Q: What chemical problem does this site pose?

A: The target, a DksA C4-type domain-containing protein from the unclassified Parcubacteria group, offers a mostly helical surface where methionine and leucine mingle with small residues, exposed backbone and scattered charges. A nanobody must cover the greasy parts while satisfying the polar groups between them. All structures and outcomes here are model predictions, and none is an experimental measurement.

Q: The target sequence is: MELSIVTEILGLLQRGQVEQALGHVSMAVSGLALAGPTRHEIAATARGRCQLGSFGTCDDCGKSISTSRLAKTNLAARFCTLCSKQK

The starting nanobody is: QVQLVESGGRLVQTGGSLRLSCAASGDTSSIRNMGWFRQAPGKEREFVAAIRISEGMTYYADSVAGRFTISRDNAKNTVALQMNSLKPEDTAIYYCAANARTSSGRNKIYWGQGTQVTVSS

A model of the two together, with the target as the first chain:
């Protein structure tokens, strides 16, 4: 997906606008060329991470996941590039 | 490229109904889903509803579920938002949005100009 989608979501979360960020995640993921169950799982995971404050943060090291990596993985990335290579 | 034009926003009374329409033009075959966002004064733009173009699957914000219905006319490349049981809290500029695949194979969100909805007490 385009980087502008990711930067909008991250900007909303940085400003504390969690509900608005959830809406942008839903809009972005529902348009993906993926099977319905896969889209729903991606959206649920990304929305849940927004609510917990962990969206865009690496599950292993806690550092920021790049906007490029979030865009390439359709918001599904859970690990930064370095930690992803150790998997 | 995709262009979006909203219509139908006006002043209505609390408890009233209103139907918004959005017409898409340009590269309409690239559109994967369309939807509506709204922005009240002093607030961030919030999601309202979306519909997938191919199978018609719908998504709603909790605040509008059961009151608003999104629909699509595939032949006209339009979407509509039927708004029932309107409340003053629904007062906002309503923006049409389209999620479309670009020539690079990436999805991009395109925005309309907005249409004003005002719900009076």
């Amino acid at each position: 997906m385009e980087l502008s989608i990711v930067t909008e979501i991250l900007g909303l979360l940085q400003r504390g606008q969690v509900e608005q960020a959830l809406g942008h995640v839903s809009m972005a993921v529902s348009g993906l060329a993926l099977a319905g169950p896969t889209r729903h799982e991606i959206a649920a995971t990304a929305r849940g991470r927004c609510q917990l404050g962990s969206f865009g943060t690496c599950d292993d090291c806690g550092k920021s996941i790049s906007t490029s990596r979030l865009a390439k993985t359709n918001l599904a990335a859970r690990f930064c590039t370095l930690c992803s290579k150790q998997k | 490229q995709v262009q979006l034009v909203e219509s139908g926003g006006r002043l209505v009374q609390t408890g009233g109904s209103l139907r918004l329409s959005c017409a898409a033009s340009g590269d309409t075959s690239s559109i994967r889903n369309m939807g509506w966002f709204r922005q009240a004064p002093g607030k961030e733009r919030e999601f309202v509803a979306a519909i997938r173009i191919s199978e018609g699957m719908t998504y709603y914000a909790d605040s509008v579920a059961g009151r608003f219905t999104i629909s699509r006319d595939n032949a006209k490349n339009t979407v509509a938002l039927q708004m029932n049981s309107l409340k003053p809290e629904d007062t906002a500029i309503y923006y049409c949005a389209a999620n479309a695949r670009t020539s690079s194979g990436r999805n991009k969100i395109y925005w309309g100009q907005g249409t004003q909805v005002t719900v009076s007490s």

How do they meet?

A: Numbering runs sequentially along each chain, without an antibody scheme. The binder's framework residues Phe37, Phe47 and Trp111 cover target Gly23, His24 and Met27. Binder Glu44 and Glu55 form salt bridges with target Arg15 and Arg39, respectively, and CDR3 lies along the target's N-terminus. Each variant is compared with the parent, meaning the best design so far.

Q: What happens on changing the binder's asparagine 99 to leucine?

A: This CDR3 residue hydrogen-bonds to the backbone of target Met27 and Ala28. Predicted binding is much weaker after the mutation, and no reliable pose emerges. Leucine's side chain cannot form hydrogen bonds, which probably leaves those backbone groups unsatisfied.

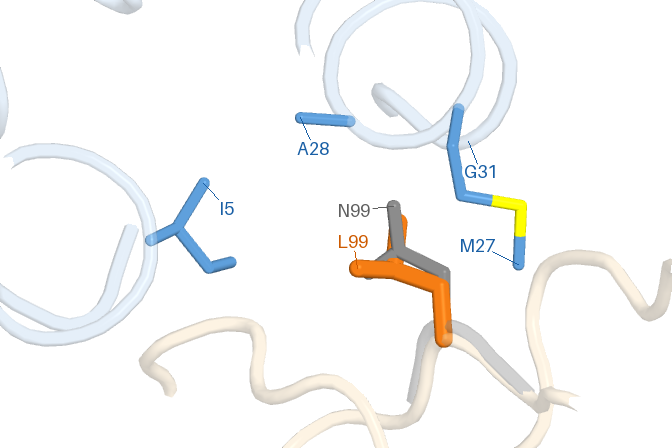
Asparagine 99 to leucine is shown near target Met27 and Ala28, with the old side chain gray, the new one orange and target residues blue. The close-ups each come from a single predicted structure, whose polar contacts are dashed; the text counts only contacts that most of the models share.

Q: What about alanine 97 to phenylalanine, also in CDR3?

A: Ala97 only grazes target Met27. The mutation is computed to be highly unfavorable. The complex has no dependable arrangement, perhaps because there is no room for a ring here.

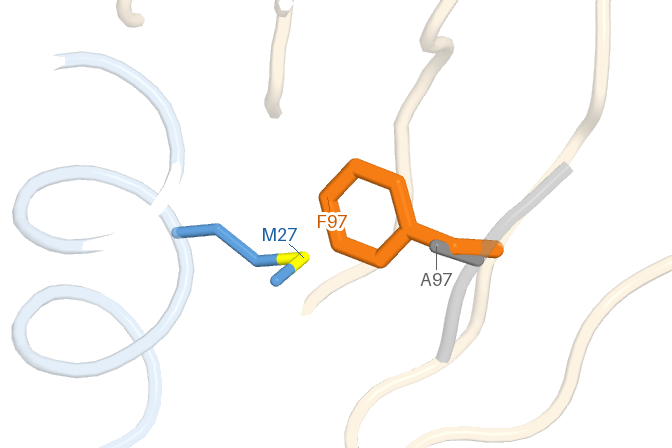
Alanine 97 to phenylalanine is shown beside target Met27.

Q: And threonine 102 to leucine?

A: Thr102, in CDR3, brushes target Glu2. Predicted affinity is essentially unchanged, so the parent stays. Leucine rests against Glu2 while binder Arg106 loses its contact there, apparently trading one contact for another.

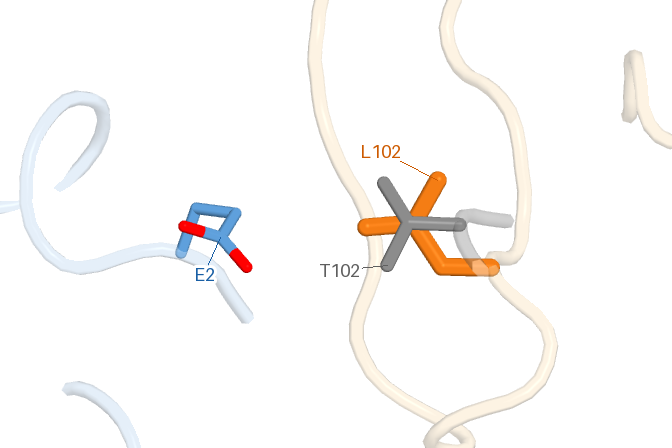
Threonine 102 to leucine is shown beside target Glu2.

Q: How does alanine 50 to histidine fare?

A: Ala50, in CDR2, hardly reaches target Met27. The mutation is predicted to strengthen binding, and this variant becomes the parent. His50 lies against target Ser26 and Met27 and hydrogen-bonds to Ser26, while binder Asn33 shifts a hydrogen bond from target Ser30 to the Gly31 backbone. The ring probably fills space that alanine leaves empty.

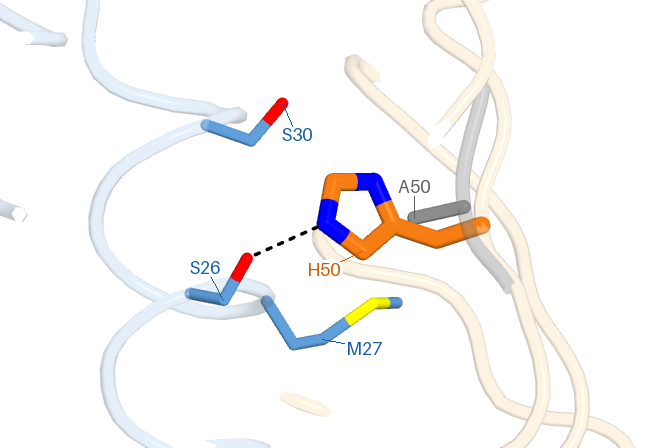
Alanine 50 to histidine is shown with target Ser26, Met27 and Ser30.

Q: What does arginine 52 to tyrosine do?

A: Arg52, in CDR2, hydrogen-bonds to the backbone of target Ser30 and lies against target Arg39, despite their like charges. Predicted affinity is far lower with tyrosine. No convincing pose remains, and a stiff ring may fit poorly where arginine can bend.

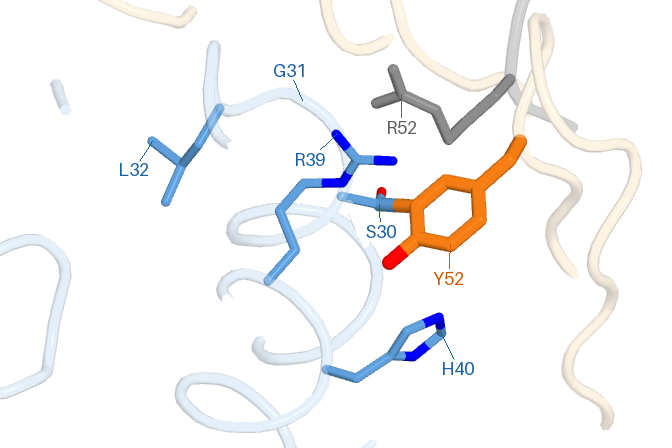
Arginine 52 to tyrosine is shown with target Ser30, Leu32 and Arg39.

Q: And arginine 52 to isoleucine?

A: Starting from the same contacts with target Ser30 and Arg39, this mutation is expected to reduce affinity. Isoleucine touches Ser30 but loses the hydrogen bond and the Arg39 contact. Binder Glu46 and Trp111 gain contacts with target Gln20 and His24, yet neither these nor relief from like charges seems to compensate.

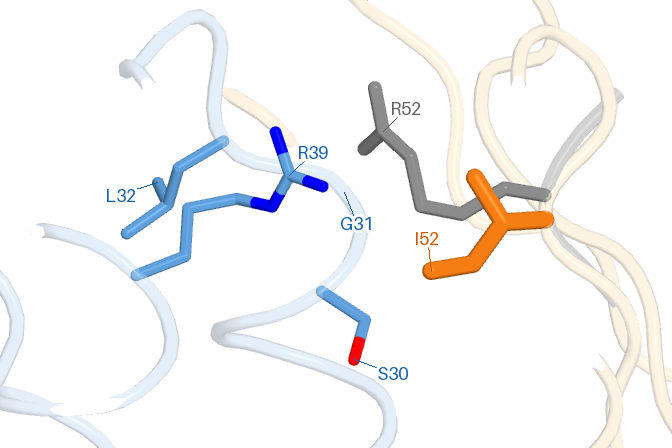
Arginine 52 to isoleucine is shown with target Ser30 and Arg39.

Q: What about threonine 102 to asparagine?

A: The parent's Thr102 makes only glancing contact with target Glu2. Predicted binding is stronger, and Asn102 is carried forward alongside His50. The amide hydrogen-bonds to Glu2, suggesting that this acidic neighbor rewards a well-placed donor more than leucine's hydrocarbon.

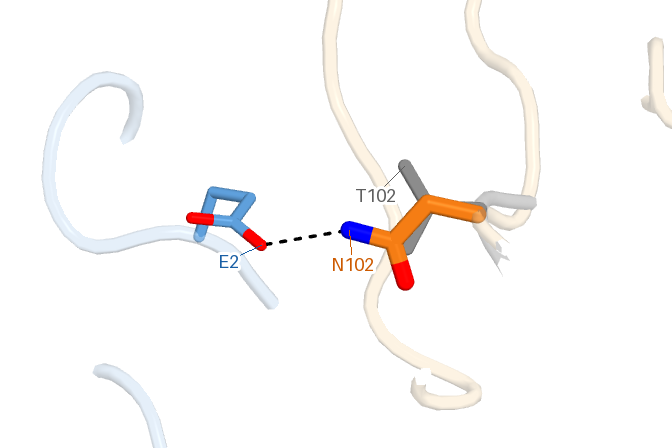
Threonine 102 to asparagine is shown beside target Glu2.

Q: Suppose we then change asparagine 102 to glutamate?

A: That replaces the residue hydrogen-bonded to target Glu2, and is computed to be unfavorable. Glu102 keeps no stable contact with the target. It lacks the amide's donor, and the two negative charges probably repel.

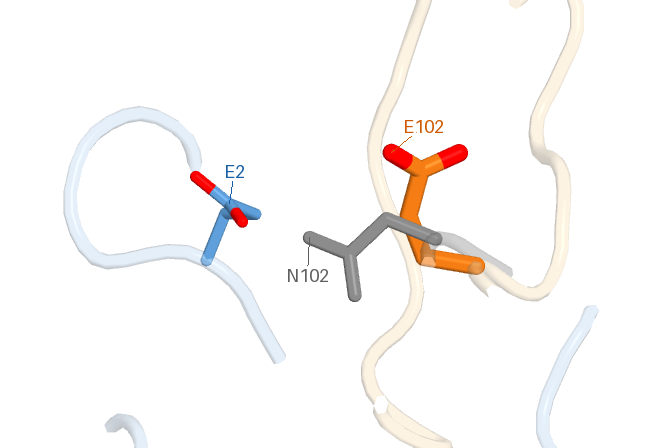
Asparagine 102 to glutamate is shown beside target Glu2.

Q: How about asparagine 107 to leucine?

A: Asn107, in CDR3, shares a main-chain hydrogen bond with target Glu2 and also bonds to the backbone of target Gly31. The mutation is predicted to weaken binding. Leucine keeps the Glu2 link and nestles against target Gly31 and Leu32, but the Gly31 hydrogen bond disappears, as does binder His50's hold on target Ser26. Nonpolar contact seems a poor replacement here.

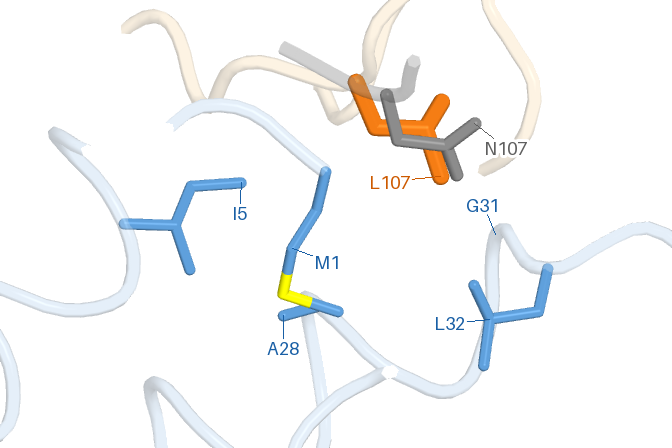
Asparagine 107 to leucine is shown with target Met1, Gly31 and Leu32.

Q: And arginine 106 to lysine?

A: Arg106, in CDR3, leans on target Met1 and Glu2. Predicted affinity stays about level, and the parent keeps arginine. Lysine retains only the Met1 contact, while binder Tyr59 gains a hydrogen bond to target His40. Either long, positive side chain appears acceptable.

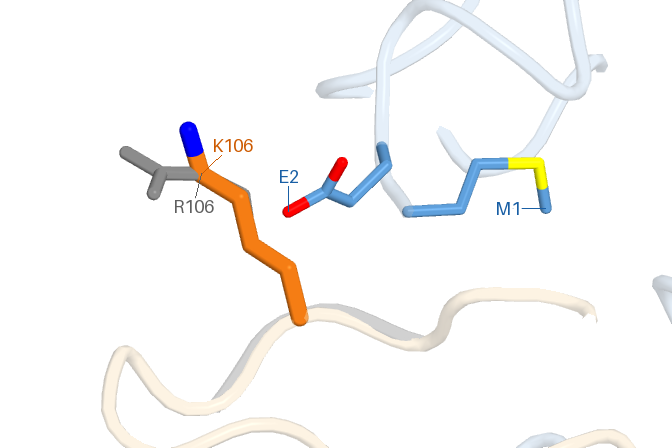
Arginine 106 to lysine is shown with target Met1 and Glu2.

Q: What comes of lysine 108 to proline?

A: Lys108, in CDR3, rests against target Glu2. Proline is expected to reduce affinity sharply, and leaves no trustworthy pose. It removes a positive charge near Glu2 and may also distort the neighboring main chain, where binder Asn107 pairs with the target.

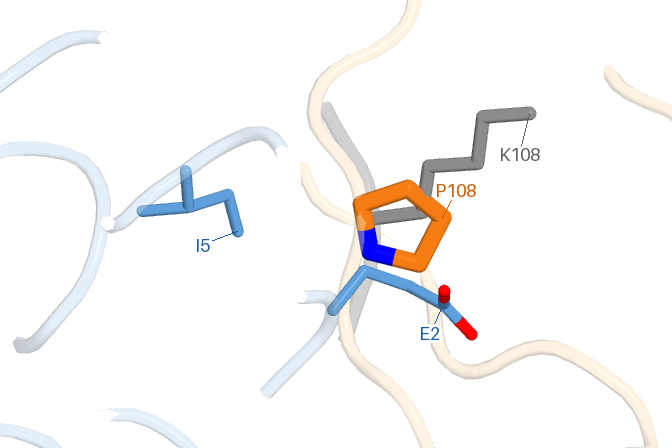
Lysine 108 to proline is overlaid on the parent's pose near target Glu2 and Ile5.

Q: What about asparagine 33 to serine, in CDR1?

A: Asn33 hydrogen-bonds to the backbone of target Met27 and Gly31 and touches Met27 and Ser30. The mutation is computed to be favorable, so Ser33 joins His50 and Asn102 in the parent. Serine contacts and hydrogen-bonds to target Ser30. Binder His50 now reaches Ser30 too, though it loses its hydrogen bond to Ser26. Binder Arg52 gains a bond to the target's Leu32 backbone, and binder Tyr59 meets target Ser26. The smaller residue may let its neighbors settle more closely.

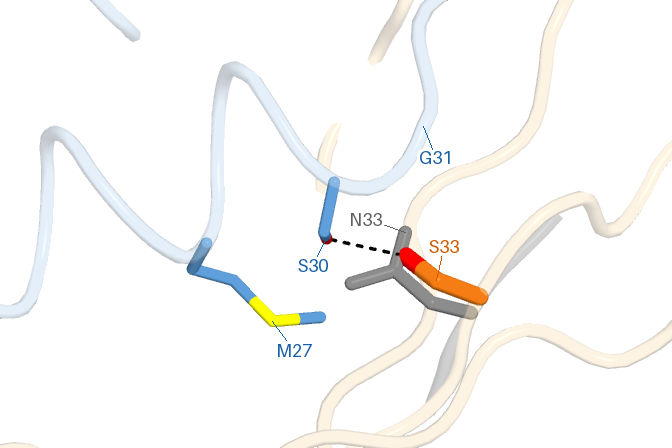
Asparagine 33 to serine is shown with target Met27, Ser30 and Gly31.

Q: How does histidine 50 to lysine compare?

A: His50 now covers target Ser26, Met27 and Ser30. With lysine, predicted binding is far weaker and the pose is uncertain. A flexible, charged chain probably suits this uncharged patch poorly.

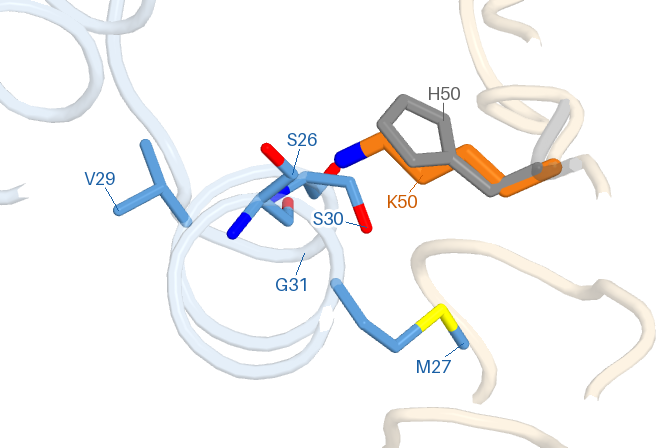
Histidine 50 to lysine is overlaid on the parent's pose near target Ser26, Met27 and Ser30.

Q: And histidine 50 to alanine, the starting residue?

A: This removes the ring from that same patch, and predicted affinity is lower. Alanine only skims target Met27 and Ser30, while binder Tyr59 moves from target Ser26 to Ser30. Since His50 has no Ser26 hydrogen bond in this parent, its value likely comes from filling the space.

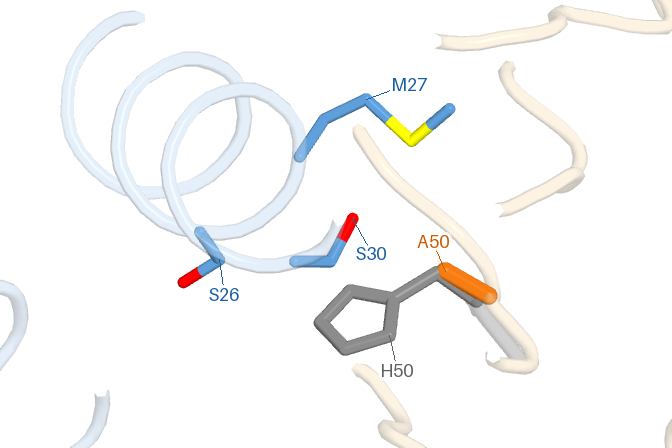
Histidine 50 to alanine is shown with target Ser26, Met27 and Ser30.

Q: What about asparagine 99 to tryptophan?

A: Asn99 still bonds to the backbone of target Met27 and Ala28, and also touches Gly31. The mutation is predicted to weaken binding greatly. No credible pose is found, plausibly because the bulky ring cannot reproduce the amide's close hydrogen bonds.

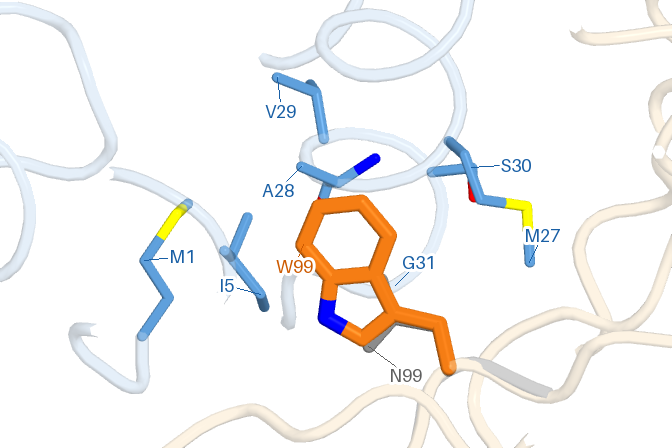
Asparagine 99 to tryptophan is overlaid on the parent's pose near target Met27, Ala28 and Gly31.

Q: And asparagine 107 to phenylalanine?

A: In this parent, Asn107 touches target Met1 besides bonding to the Glu2 and Gly31 backbone. Phenylalanine is computed to be strongly unfavorable. Only the main-chain link to Glu2 survives, and binder Trp111 loses contact with target His24. Like leucine, it forfeits the Gly31 bond, and its greater bulk may add to the cost.

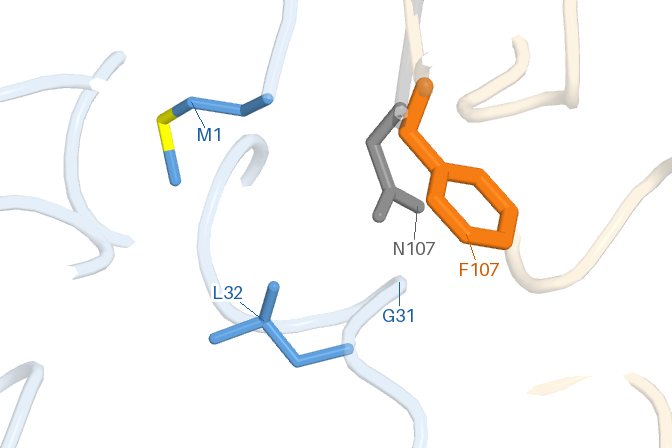
Asparagine 107 to phenylalanine is shown with target Met1, Gly31 and Leu32.

Q: What does arginine 52 to lysine do?

A: Arg52 now bonds to the backbone of target Ser30 and Leu32 and still lies against Arg39. Predicted affinity is much lower. Yet lysine makes the same contacts, so they do not explain the result. Arginine's flat guanidinium group, missing from all three replacements, may matter in itself.

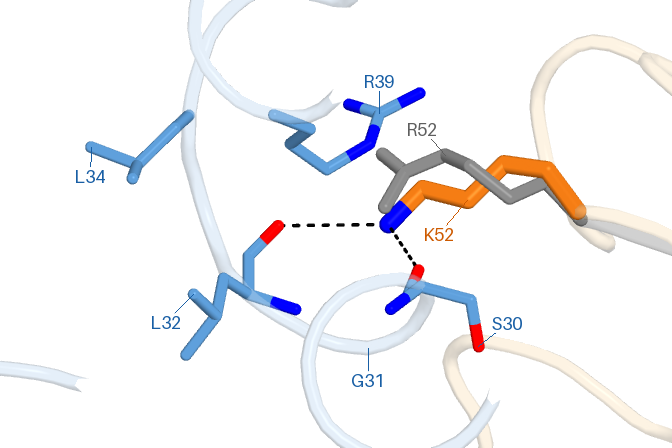
Arginine 52 to lysine is shown with target Ser30, Leu32 and Arg39.

Q: How does asparagine 99 to leucine fare in the current parent?

A: Here Asn99 bonds to the target's Met27 and Ala28 backbone and touches Gly31. The mutation is again expected to reduce affinity greatly. This time there is a pose, with leucine against all three residues but hydrogen-bonded to none. Binder Glu44 and Asn107 also lose contact with target Leu12 and Met1, respectively. Occupying this spot without its hydrogen bonds appears insufficient.

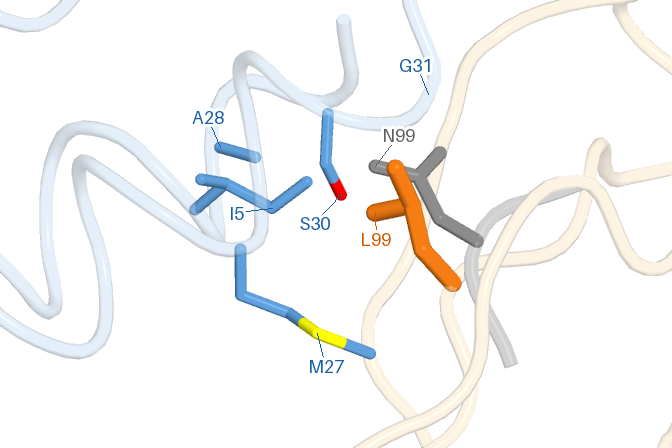
Asparagine 99 to leucine is shown with target Met27, Ala28 and Gly31.

Q: And glycine 35 to arginine?

A: Gly35, in CDR1, has only faint contact with target Met27. Predicted binding is much weaker, with no well-defined pose. A long, charged side chain would probably crowd the target helix.

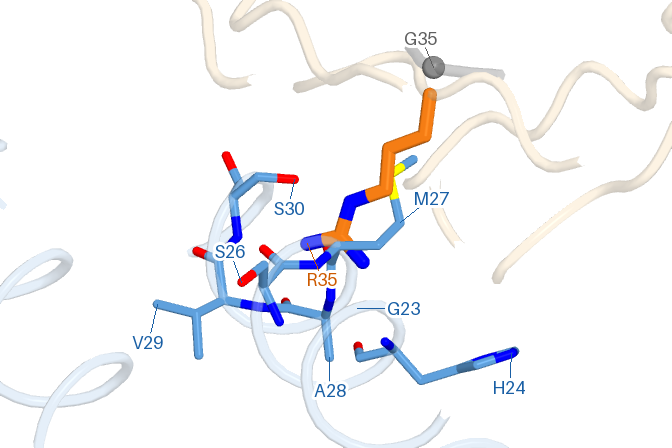
Glycine 35 to arginine is overlaid on the parent's pose near target Gly23, His24 and Met27.

Q: Which design comes out best overall?

A: It combines alanine 50 to histidine, threonine 102 to asparagine and asparagine 33 to serine. Its predicted binding is far stronger than the starting nanobody's, and the interface is modelled with confidence.

Its sequence is: QVQLVESGGRLVQTGGSLRLSCAASGDTSSIRSMGWFRQAPGKEREFVAHIRISEGMTYYADSVAGRFTISRDNAKNTVALQMNSLKPEDTAIYYCAANARNSSGRNKIYWGQGTQVTVSS

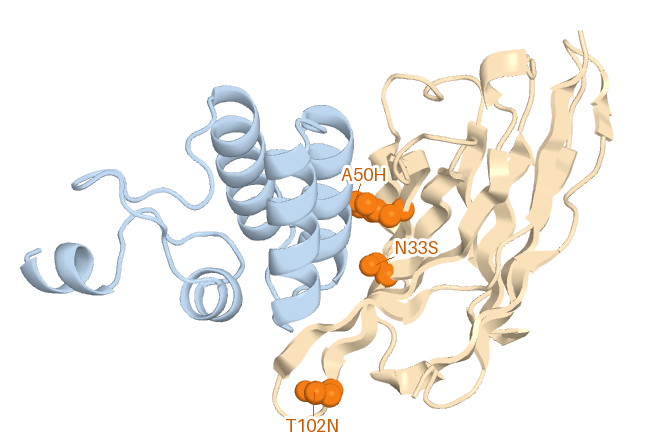
The final complex has the target in pale blue, the binder in pale orange and the side chains that differ from the start as orange spheres.

Q: What does this target want from a binder?

A: The predictions favor a close fit along the target's stretch from Ser26 to Leu32, with hydrogen bonds to its backbone. On the binder, that means small amides at 99 and 107 and arginine itself at 52. They also favor histidine at 50 to cover target Ser26, Met27 and Ser30, and a small serine at 33 to bond with Ser30. Asparagine is preferred at 102, although its bond to target Glu2 is not a steady feature of the final model. Position 106 tolerates arginine or lysine.

Binder Phe37, Phe47, Ile109 and Trp111 supply nonpolar contacts, and Glu44 and Glu55 supply salt bridges, but no variant tests their importance.

The predictions argue against bulk at binder positions 35 and 97 beside target Met27, hydrophobic replacements at 99 and 107, lysine at 50 or 52, an acid at 102 and proline at 108. On this surface they favor filling space selectively while keeping the target's backbone supplied with polar partners.